The target was Gar1, a protein of the H/ACA ribonucleoprotein complex that converts uridine in RNA to pseudouridine, here from an unclassified member of the Theionarchaea. The site lay across several β-strands and an adjoining loop, and the binder was a 121-residue nanobody.

Target sequence: MREIGEVVSQFNRFLICRSDRKANNYLGETVYSADGKVVGKVVDVFGPVKAPYLKILKKNGEDVKALYLKQKPRGTHHHPNKRYIKVA

Starting nanobody: QVQLQESGGGVVGPGGSLRLACAFSGRTSGVNEVAWFRQTPGEERDFVAAILLSNGITSYGDFVEGRFTITRDNAKNTVNLQMNFLKPEDTADYYCAAEQFSSSGRRKIYWGQGTQVTVSS

Predicted structure:
Amino acid sequence: MREIGEVVSQFNRFLICRSDRKANNYLGETVYSADGKVVGKVVDVFGPVKAPYLKILKKNGEDVKALYLKQKPRGTHHHPNKRYIKVA
Amino acid sequence: QVQLQESGGGVVGPGGSLRLACAFSGRTSGVNEVAWFRQTPGEERDFVAAILLSNGITSYGDFVEGRFTITRDNAKNTVNLQMNFLKPEDTADYYCAAEQFSSSGRRKIYWGQGTQVTVSS
């Protein structure tokens, strides 16, 4: 698992975590605690382009310090140039 | 900078319904979330419901048990809370709150003045 950042706000069931420039790629991803338990899902990306934040909808109300992503296997993304199919 | 005005509170019998509204105005750029909280005297504020303004995703406090629905009005900076099957334990001051992030990354939380909901037999 790869750390995506520390939790900076836990206002309610939505928490805010610092992210990196690949933040838009995390939208919809499941996030985990350090011990590998599911915390919730990334539901929004906002803030400065160079230092964006993630908003996470927690599965439950427990507080967490830091959030992690599981590494995706390579090849789970289509190569657009190789497999592009035109759809009308 | 962001002004919040709640309305729609009142007195209702058990099992009744009320619809709360939260109008937010002023410098609303960067408002990303609107939420409802409730508070009884001497207690901390309890989370009721929240909605993300970018995509409409919602979350509810556990005590809601499917009885309340948070929605936004697309034509207005207004968020509504439909409250059904009200119980005496729902009696509280209801506050809306807005979370705003500036372009510099500063986070601010704005609160309304509250609207009283009283559920009594």

All structures and outcomes described here were computed, and none was measured. Residues are numbered sequentially along each chain, not by an antibody scheme. Each variant was compared with the template, the best design up to that point. The first template was the starting nanobody, which had no reliable docked position.

## Variant 1: S29F, E33P, E99Q

With S29F and E33P in CDR1 and E99Q in CDR3, computed binding went down. Neither design docked convincingly, so no contacts could explain the difference, and the mutations were discarded.

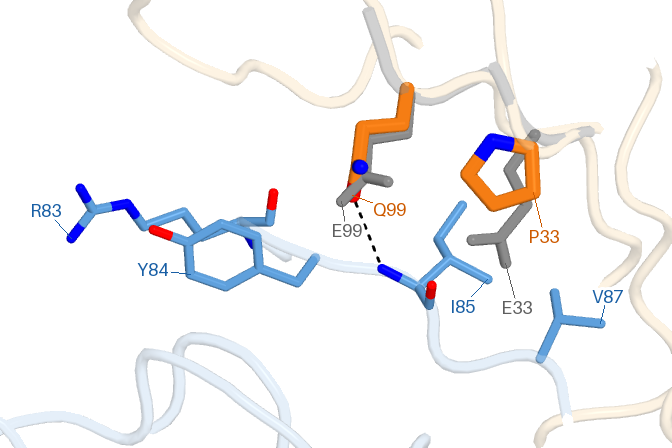
E33P and E99Q near target Arg83, Tyr84, Ile85 and Val87, with the old binder overlaid on the new pose, old side chains gray, new ones orange and target residues blue. These views use one predicted model apiece and draw its polar contacts as dashes; some don't hold up in repeat predictions, and the text doesn't count them.

## Variant 2: S54R, G105L

S54R in CDR2 and G105L in CDR3 greatly increased predicted affinity. A defined pose appeared, in which Arg54 lay against the target's Asp44 and formed a salt bridge with it, while Leu105 made no consistent contact. The long, positive arginine, reaching a carboxylate as serine could not, was the likelier contributor, although it was not tested alone. This variant became the template.

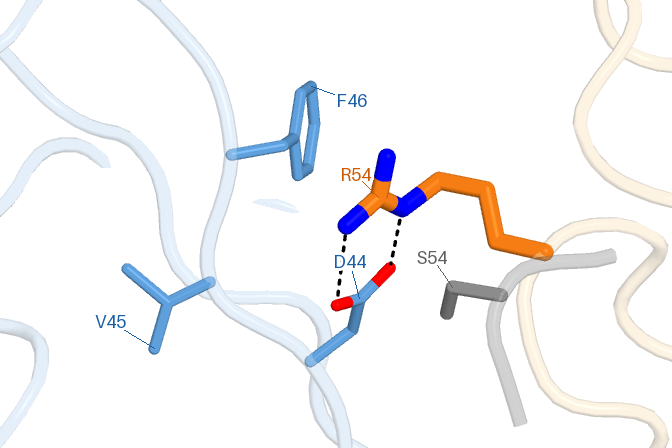
S54R beside target Asp44, Val45 and Phe46.

## Variant 3: E33D, R107V

E33D in CDR1 with R107V in CDR3 gave a poorer predicted binder. Asp33 kept the glutamate's salt bridge to target Lys55 and its packing on Phe14, and also touched Phe11. Val107 still rested on target Ser9 but lost the arginine's hydrogen bonds to that residue and to the Gln10 backbone. The binder's Ser59 traded packing on Phe14 for a hydrogen bond to Arg13. The loss could not be assigned to either mutation, and the template stood.

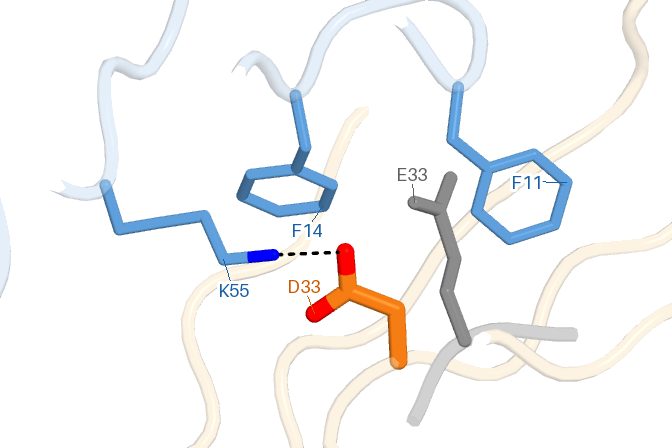
E33D with target Phe11, Phe14 and Lys55.

## Variant 4: A35Q, F101L, R107V

Computed binding went up when A35Q in CDR1 was combined with F101L and R107V in CDR3. Ala35 had only grazed the target's Phe11, whereas the longer Gln35 packed against it and hydrogen-bonded to its backbone. Leu101 touched only Phe46, where phenylalanine had also reached Ile16 and Tyr53. Val107 again gave up the arginine's hydrogen bonds, and the binder's Asp62 lost a salt bridge to target Arg13. The glutamine's new contacts may have outweighed these losses. All three mutations were carried forward.

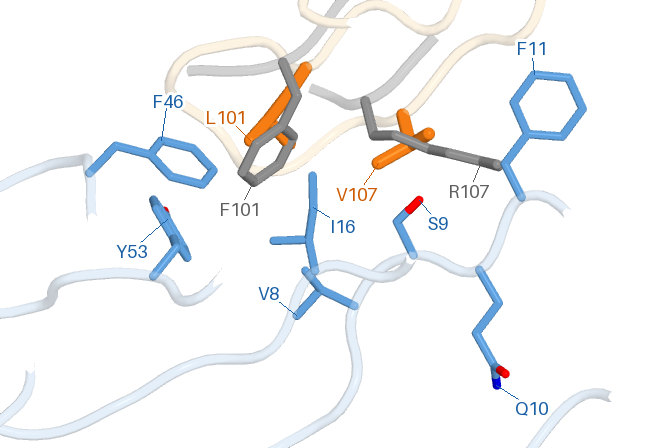
F101L and R107V with target Ser9, Gln10, Ile16, Phe46 and Tyr53.

## Variant 5: Q35F, R54K, I57T

Q35F in CDR1, with R54K and I57T in CDR2, was predicted to bind far more weakly. No reliable pose remained, and the template was kept. Phenylalanine could not supply Gln35's hydrogen bond, lysine kept the charge but not the broad guanidinium group with which Arg54 met target Asp44, and threonine offered less nonpolar surface than Ile57 to Val43. Any of these could have mattered.

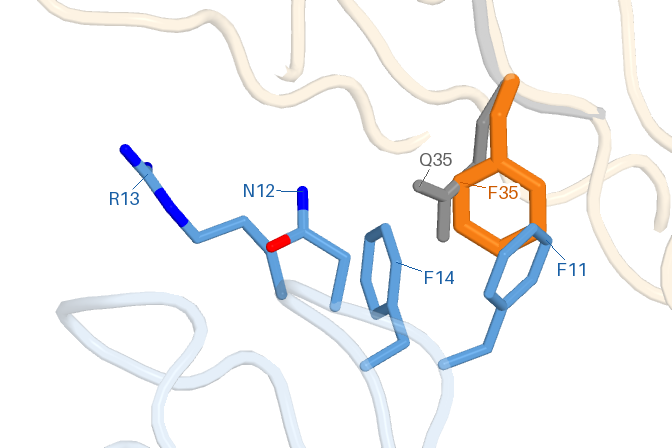
Q35F, overlaid on the template's pose, near target Phe11, Asn12, Arg13 and Phe14.

## Variant 6: T58S, L105G

T58S in CDR2 and the reversion L105G in CDR3 increased predicted affinity. Neither threonine nor serine at 58 held a contact. Leu105 had by now packed on target Tyr53, which glycine only brushed. The contacts therefore did not explain the gain, though they suggested that the leucine was dispensable. This variant became the template.

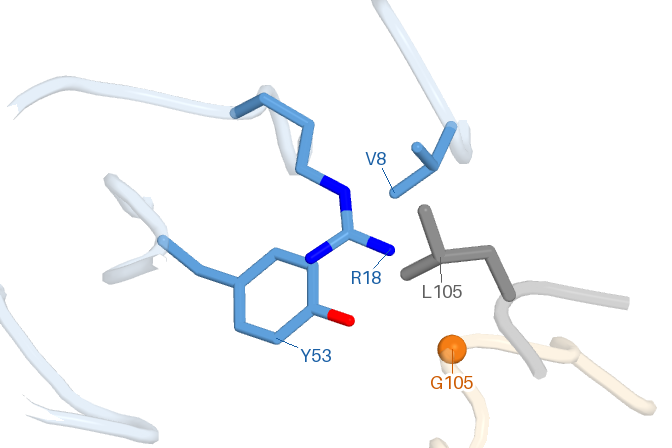
L105G near target Val8, Arg18 and Tyr53.

## Variant 7: L52P, E99F

L52P in CDR2 together with E99F in CDR3 was predicted to be very harmful. Leu52 had packed on target Phe14 and Lys55, and Glu99 had formed a salt bridge with Lys55 and a hydrogen bond with Ser9. Phenylalanine could make neither bond, and proline may have distorted CDR2. The pose was lost and both mutations were dropped.

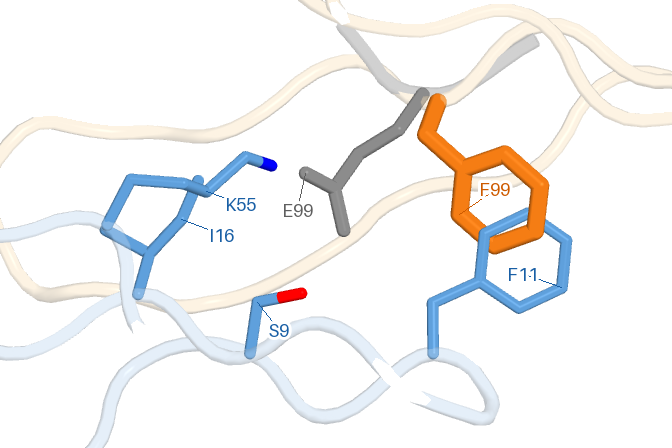
E99F, overlaid on the template's pose, with target Ser9, Phe11, Ile16 and Lys55.

## Variant 8: S59Q, E99P

Computed binding went down sharply with S59Q in CDR2 and E99P in CDR3. The model no longer placed the binder with confidence. Proline removed the carboxylate that paired with target Lys55, and glutamine may have been too long for the spot where Ser59 met Phe14. The template was unchanged.

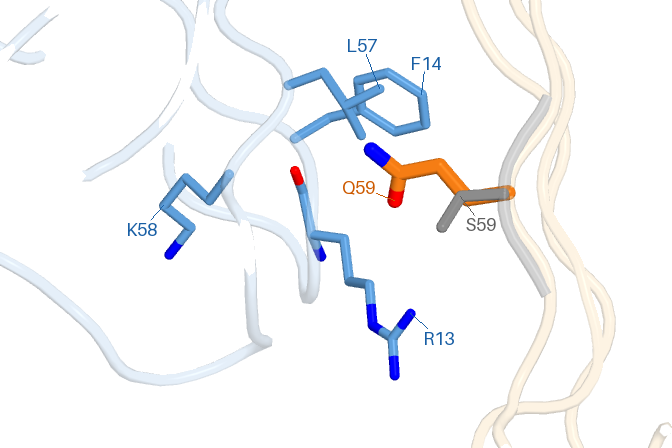
S59Q, overlaid on the template's pose, near target Arg13, Phe14 and Leu57.

## Variant 9: R54L, A97D, L101I

R54L in CDR2, with A97D and L101I in CDR3, made a much poorer predicted binder. Docking became uncertain, and none was retained. Leucine could replace neither Arg54's salt bridge to target Asp44 nor its hydrogen bond to the Val45 backbone. Aspartate brought a charge to where Ala97 had touched the Phe11 ring, and isoleucine reshaped a side chain that in this template packed on Ile16, Phe46 and Tyr53.

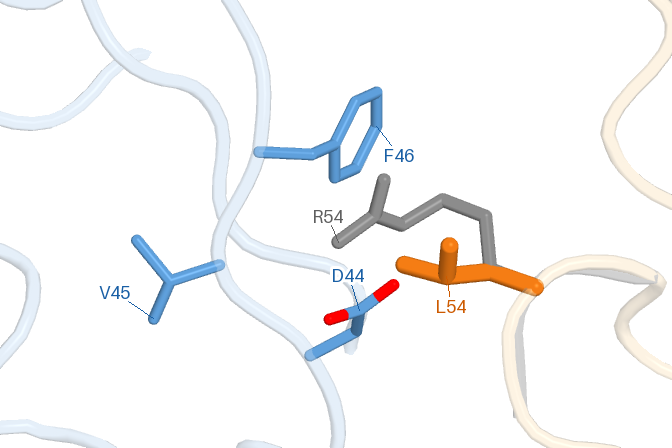
R54L, overlaid on the template's pose, beside target Asp44, Val45 and Phe46.

## Variant 10: G56R, S59R, V107F

Predicted affinity decreased steeply with G56R and S59R in CDR2 and V107F in CDR3. Gly56 had made no lasting contact, but Ser59 had rested on target Phe14, and Val107 on Val8 and Ser9. Added bulk, or repulsion between Arg59 and the target's Arg13, might explain why no settled pose was found. The template remained.

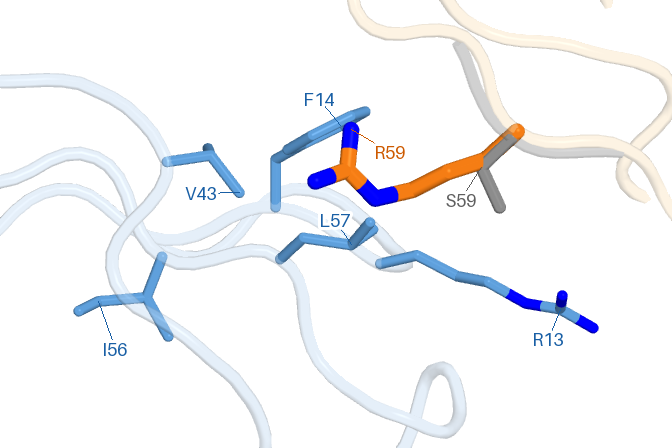
S59R, overlaid on the template's pose, near target Arg13, Phe14 and Val43.

## Variant 11: N32W, L101I

The variant carrying N32W in CDR1 and L101I in CDR3 was predicted to bind much more weakly. It lacked a dependable pose and was set aside. Tryptophan replaced a small amide that had hydrogen-bonded to target Lys55, and isoleucine, branching nearer the backbone, may have fitted Ile16, Phe46 and Tyr53 less well than leucine.

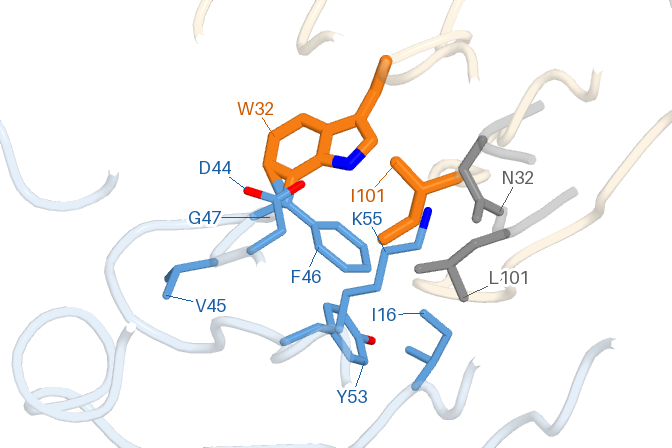
L101I and N32W with target Ile16, Phe46, Tyr53 and Lys55.

## Variant 12: E33V, Q35A, L101F

E33V and Q35A in CDR1, with L101F in CDR3, gave a poorer predicted binder. Val33 packed on target Phe11 and Phe14 but lost the salt bridge to Lys55, and Ala35 touched Phe11 without the glutamine's hydrogen bond. Phe101 met the same residues as leucine. Elsewhere in the binder, Glu99 gained contact with Phe11, Arg54 let go of Val45 and Phe46, and Ser59 left Phe14. The new packing apparently did not repay the lost contacts, and the template was kept.

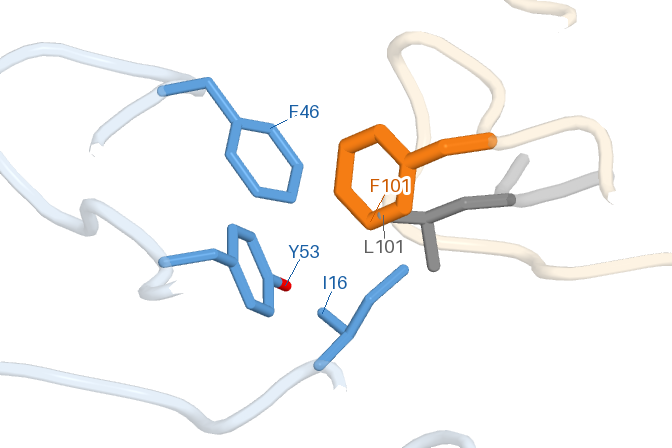
L101F against target Ile16, Phe46 and Tyr53.

## Variant 13: A50I, I57F

A50I and I57F, both in CDR2, sent computed binding far down. Ala50 had packed on target Phe14, and Ile57 on Val43. Both replacements were nonpolar but larger, so crowding was a plausible reason for the loss of a defined pose. Neither was adopted.

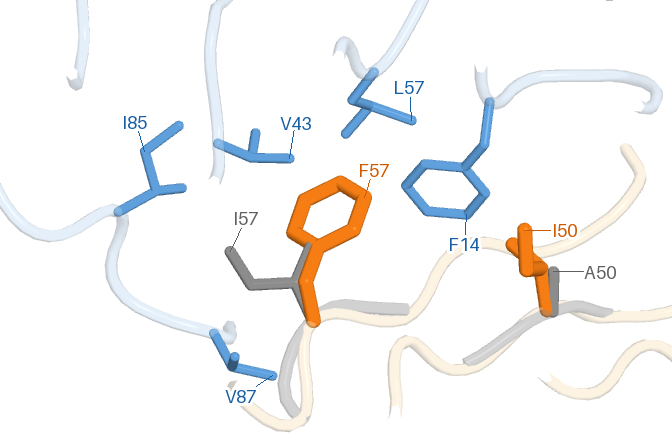
I57F and A50I, overlaid on the template's pose, near target Phe14, Val43 and Leu57.

## Variant 14: A50L, G56W, L101V

The combination of A50L and G56W in CDR2 with L101V in CDR3 was predicted to be strongly harmful. It did not dock reliably and was discarded. Leucine again enlarged the residue facing target Phe14, tryptophan removed a glycine that may have helped CDR2 turn, and valine shortened the reach toward Ile16, Phe46 and Tyr53.

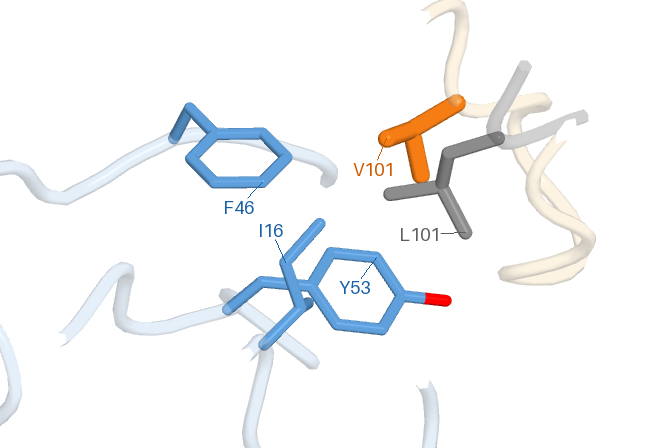
L101V with target Ile16, Phe46 and Tyr53.

## Variant 15: N32I, E33L, L52I

With N32I and E33L in CDR1 and L52I in CDR2, predicted affinity decreased greatly. All three original residues had contacted target Lys55, through a hydrogen bond, a salt bridge and packing, respectively. Stripping polar partners from this lysine probably contributed to the loss of the pose. The template stayed.

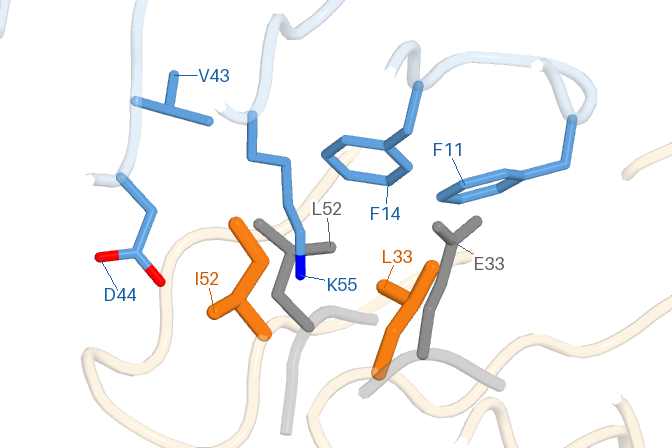
L52I and E33L near target Phe11, Phe14 and Lys55.

## Variant 16: Q35A, V107L

Q35A in CDR1 and V107L in CDR3 produced a far poorer predicted binder. It still docked, but Ala35 lost the hydrogen bond to the target's Phe11 backbone, and Leu107 moved from Val8 and Ser9 to Ile16, Phe46 and Tyr53. The binder's Ala97 and Trp111 left Phe11, and Arg54 left Phe46. Binder residues Asn32, Glu33 and Glu99 gained contacts with Phe46, Asn12 and Ile16, respectively. This suggested a shifted interface with a looser hold on Phe11, and neither mutation was kept.

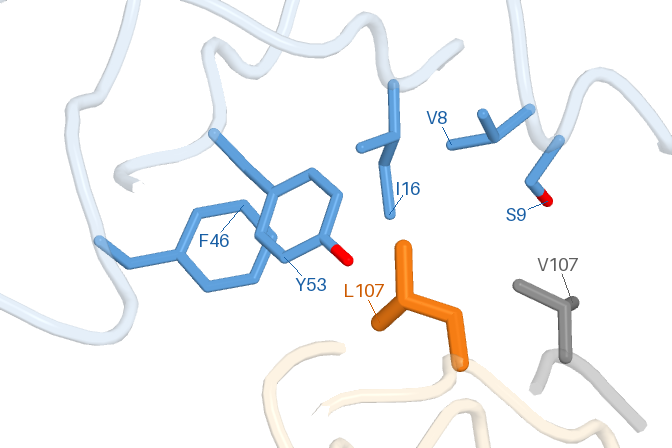
V107L with target Val8, Ser9, Ile16, Phe46 and Tyr53.

## Variant 17: L52V, I57S

Computed binding went down markedly with L52V and I57S in CDR2. Both shortened nonpolar side chains, probably thinning the packing of Leu52 on target Phe14 and Lys55 and of Ile57 on Val43. No clear pose survived, and the template was retained.

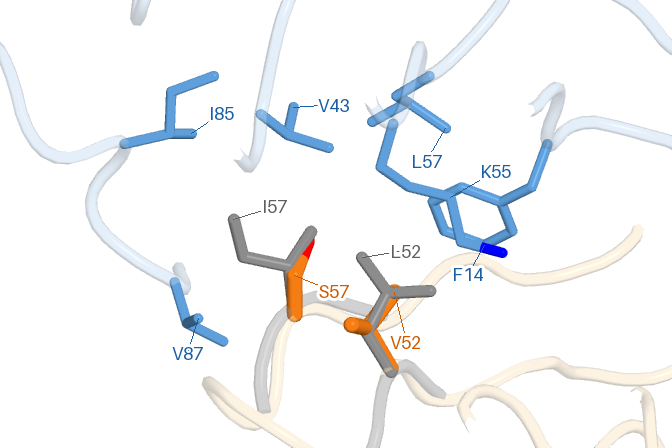
I57S and L52V, overlaid on the template's pose, near target Phe14, Val43 and Lys55.

## Variant 18: E33D, L52Q, E99R

E33D in CDR1, L52Q in CDR2 and E99R in CDR3 were together predicted to bind far more weakly. The binder had no reliable position, and the mutations were dropped. Aspartate at 33 had preserved the salt bridge to target Lys55 in variant 3, so suspicion fell more on the polar glutamine beside Phe14 and on the arginine, which reversed a charge facing Lys55.

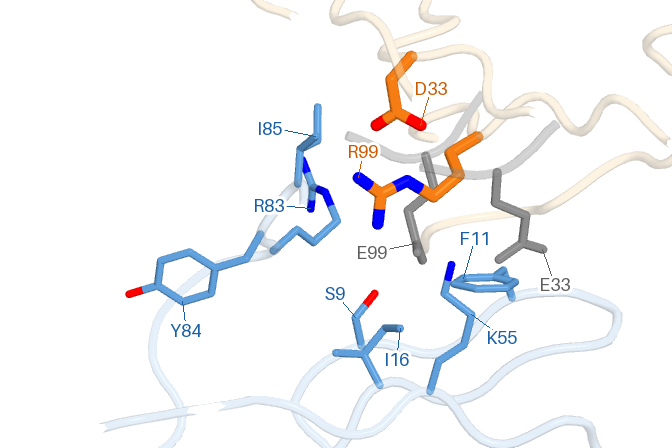
E99R and E33D with target Ser9, Phe11, Ile16 and Lys55.

## The resulting design

Variant 6 was the best overall. It differed from the start by A35Q, S54R, T58S, F101L and R107V, had a confidently modelled interface and was predicted to bind far more tightly.

Final nanobody: QVQLQESGGGVVGPGGSLRLACAFSGRTSGVNEVQWFRQTPGEERDFVAAILLRNGISSYGDFVEGRFTITRDNAKNTVNLQMNFLKPEDTADYYCAAEQLSSSGRVKIYWGQGTQVTVSS

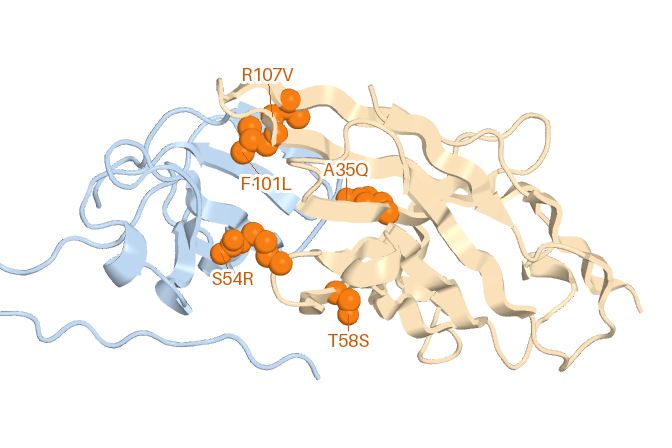
The final complex, with the target pale blue, the binder pale orange and side chains that differ from the start as orange spheres.

Because mutations always came in groups, the preferences at single positions were inferences. The predictions favored close packing around two aromatic residues of the target. Phe11 was surrounded by the binder's Gln35, Phe37, Ala97, Ile109 and Trp111, with the glutamine also bonding to its backbone, and Phe14 by Glu33, Ala50, Leu52 and Ser59. They also favored matched charges, with Arg54 facing target Asp44, Asp62 facing Arg13, and Glu33 and Glu99, supported by Asn32, facing Lys55. Medium-sized nonpolar residues completed the interface: Ile57 on target Val43, Val107 on Val8 and Ser9, and Leu101 on Ile16, Phe46 and Tyr53, where phenylalanine could also pack.

The predictions disfavored variants that removed polar partners from the target's Lys55, replaced the binder's Arg54, Gln35, Leu52 or Ile57, enlarged its residues at 50, 56 or 59, or placed a β-branched side chain at 101.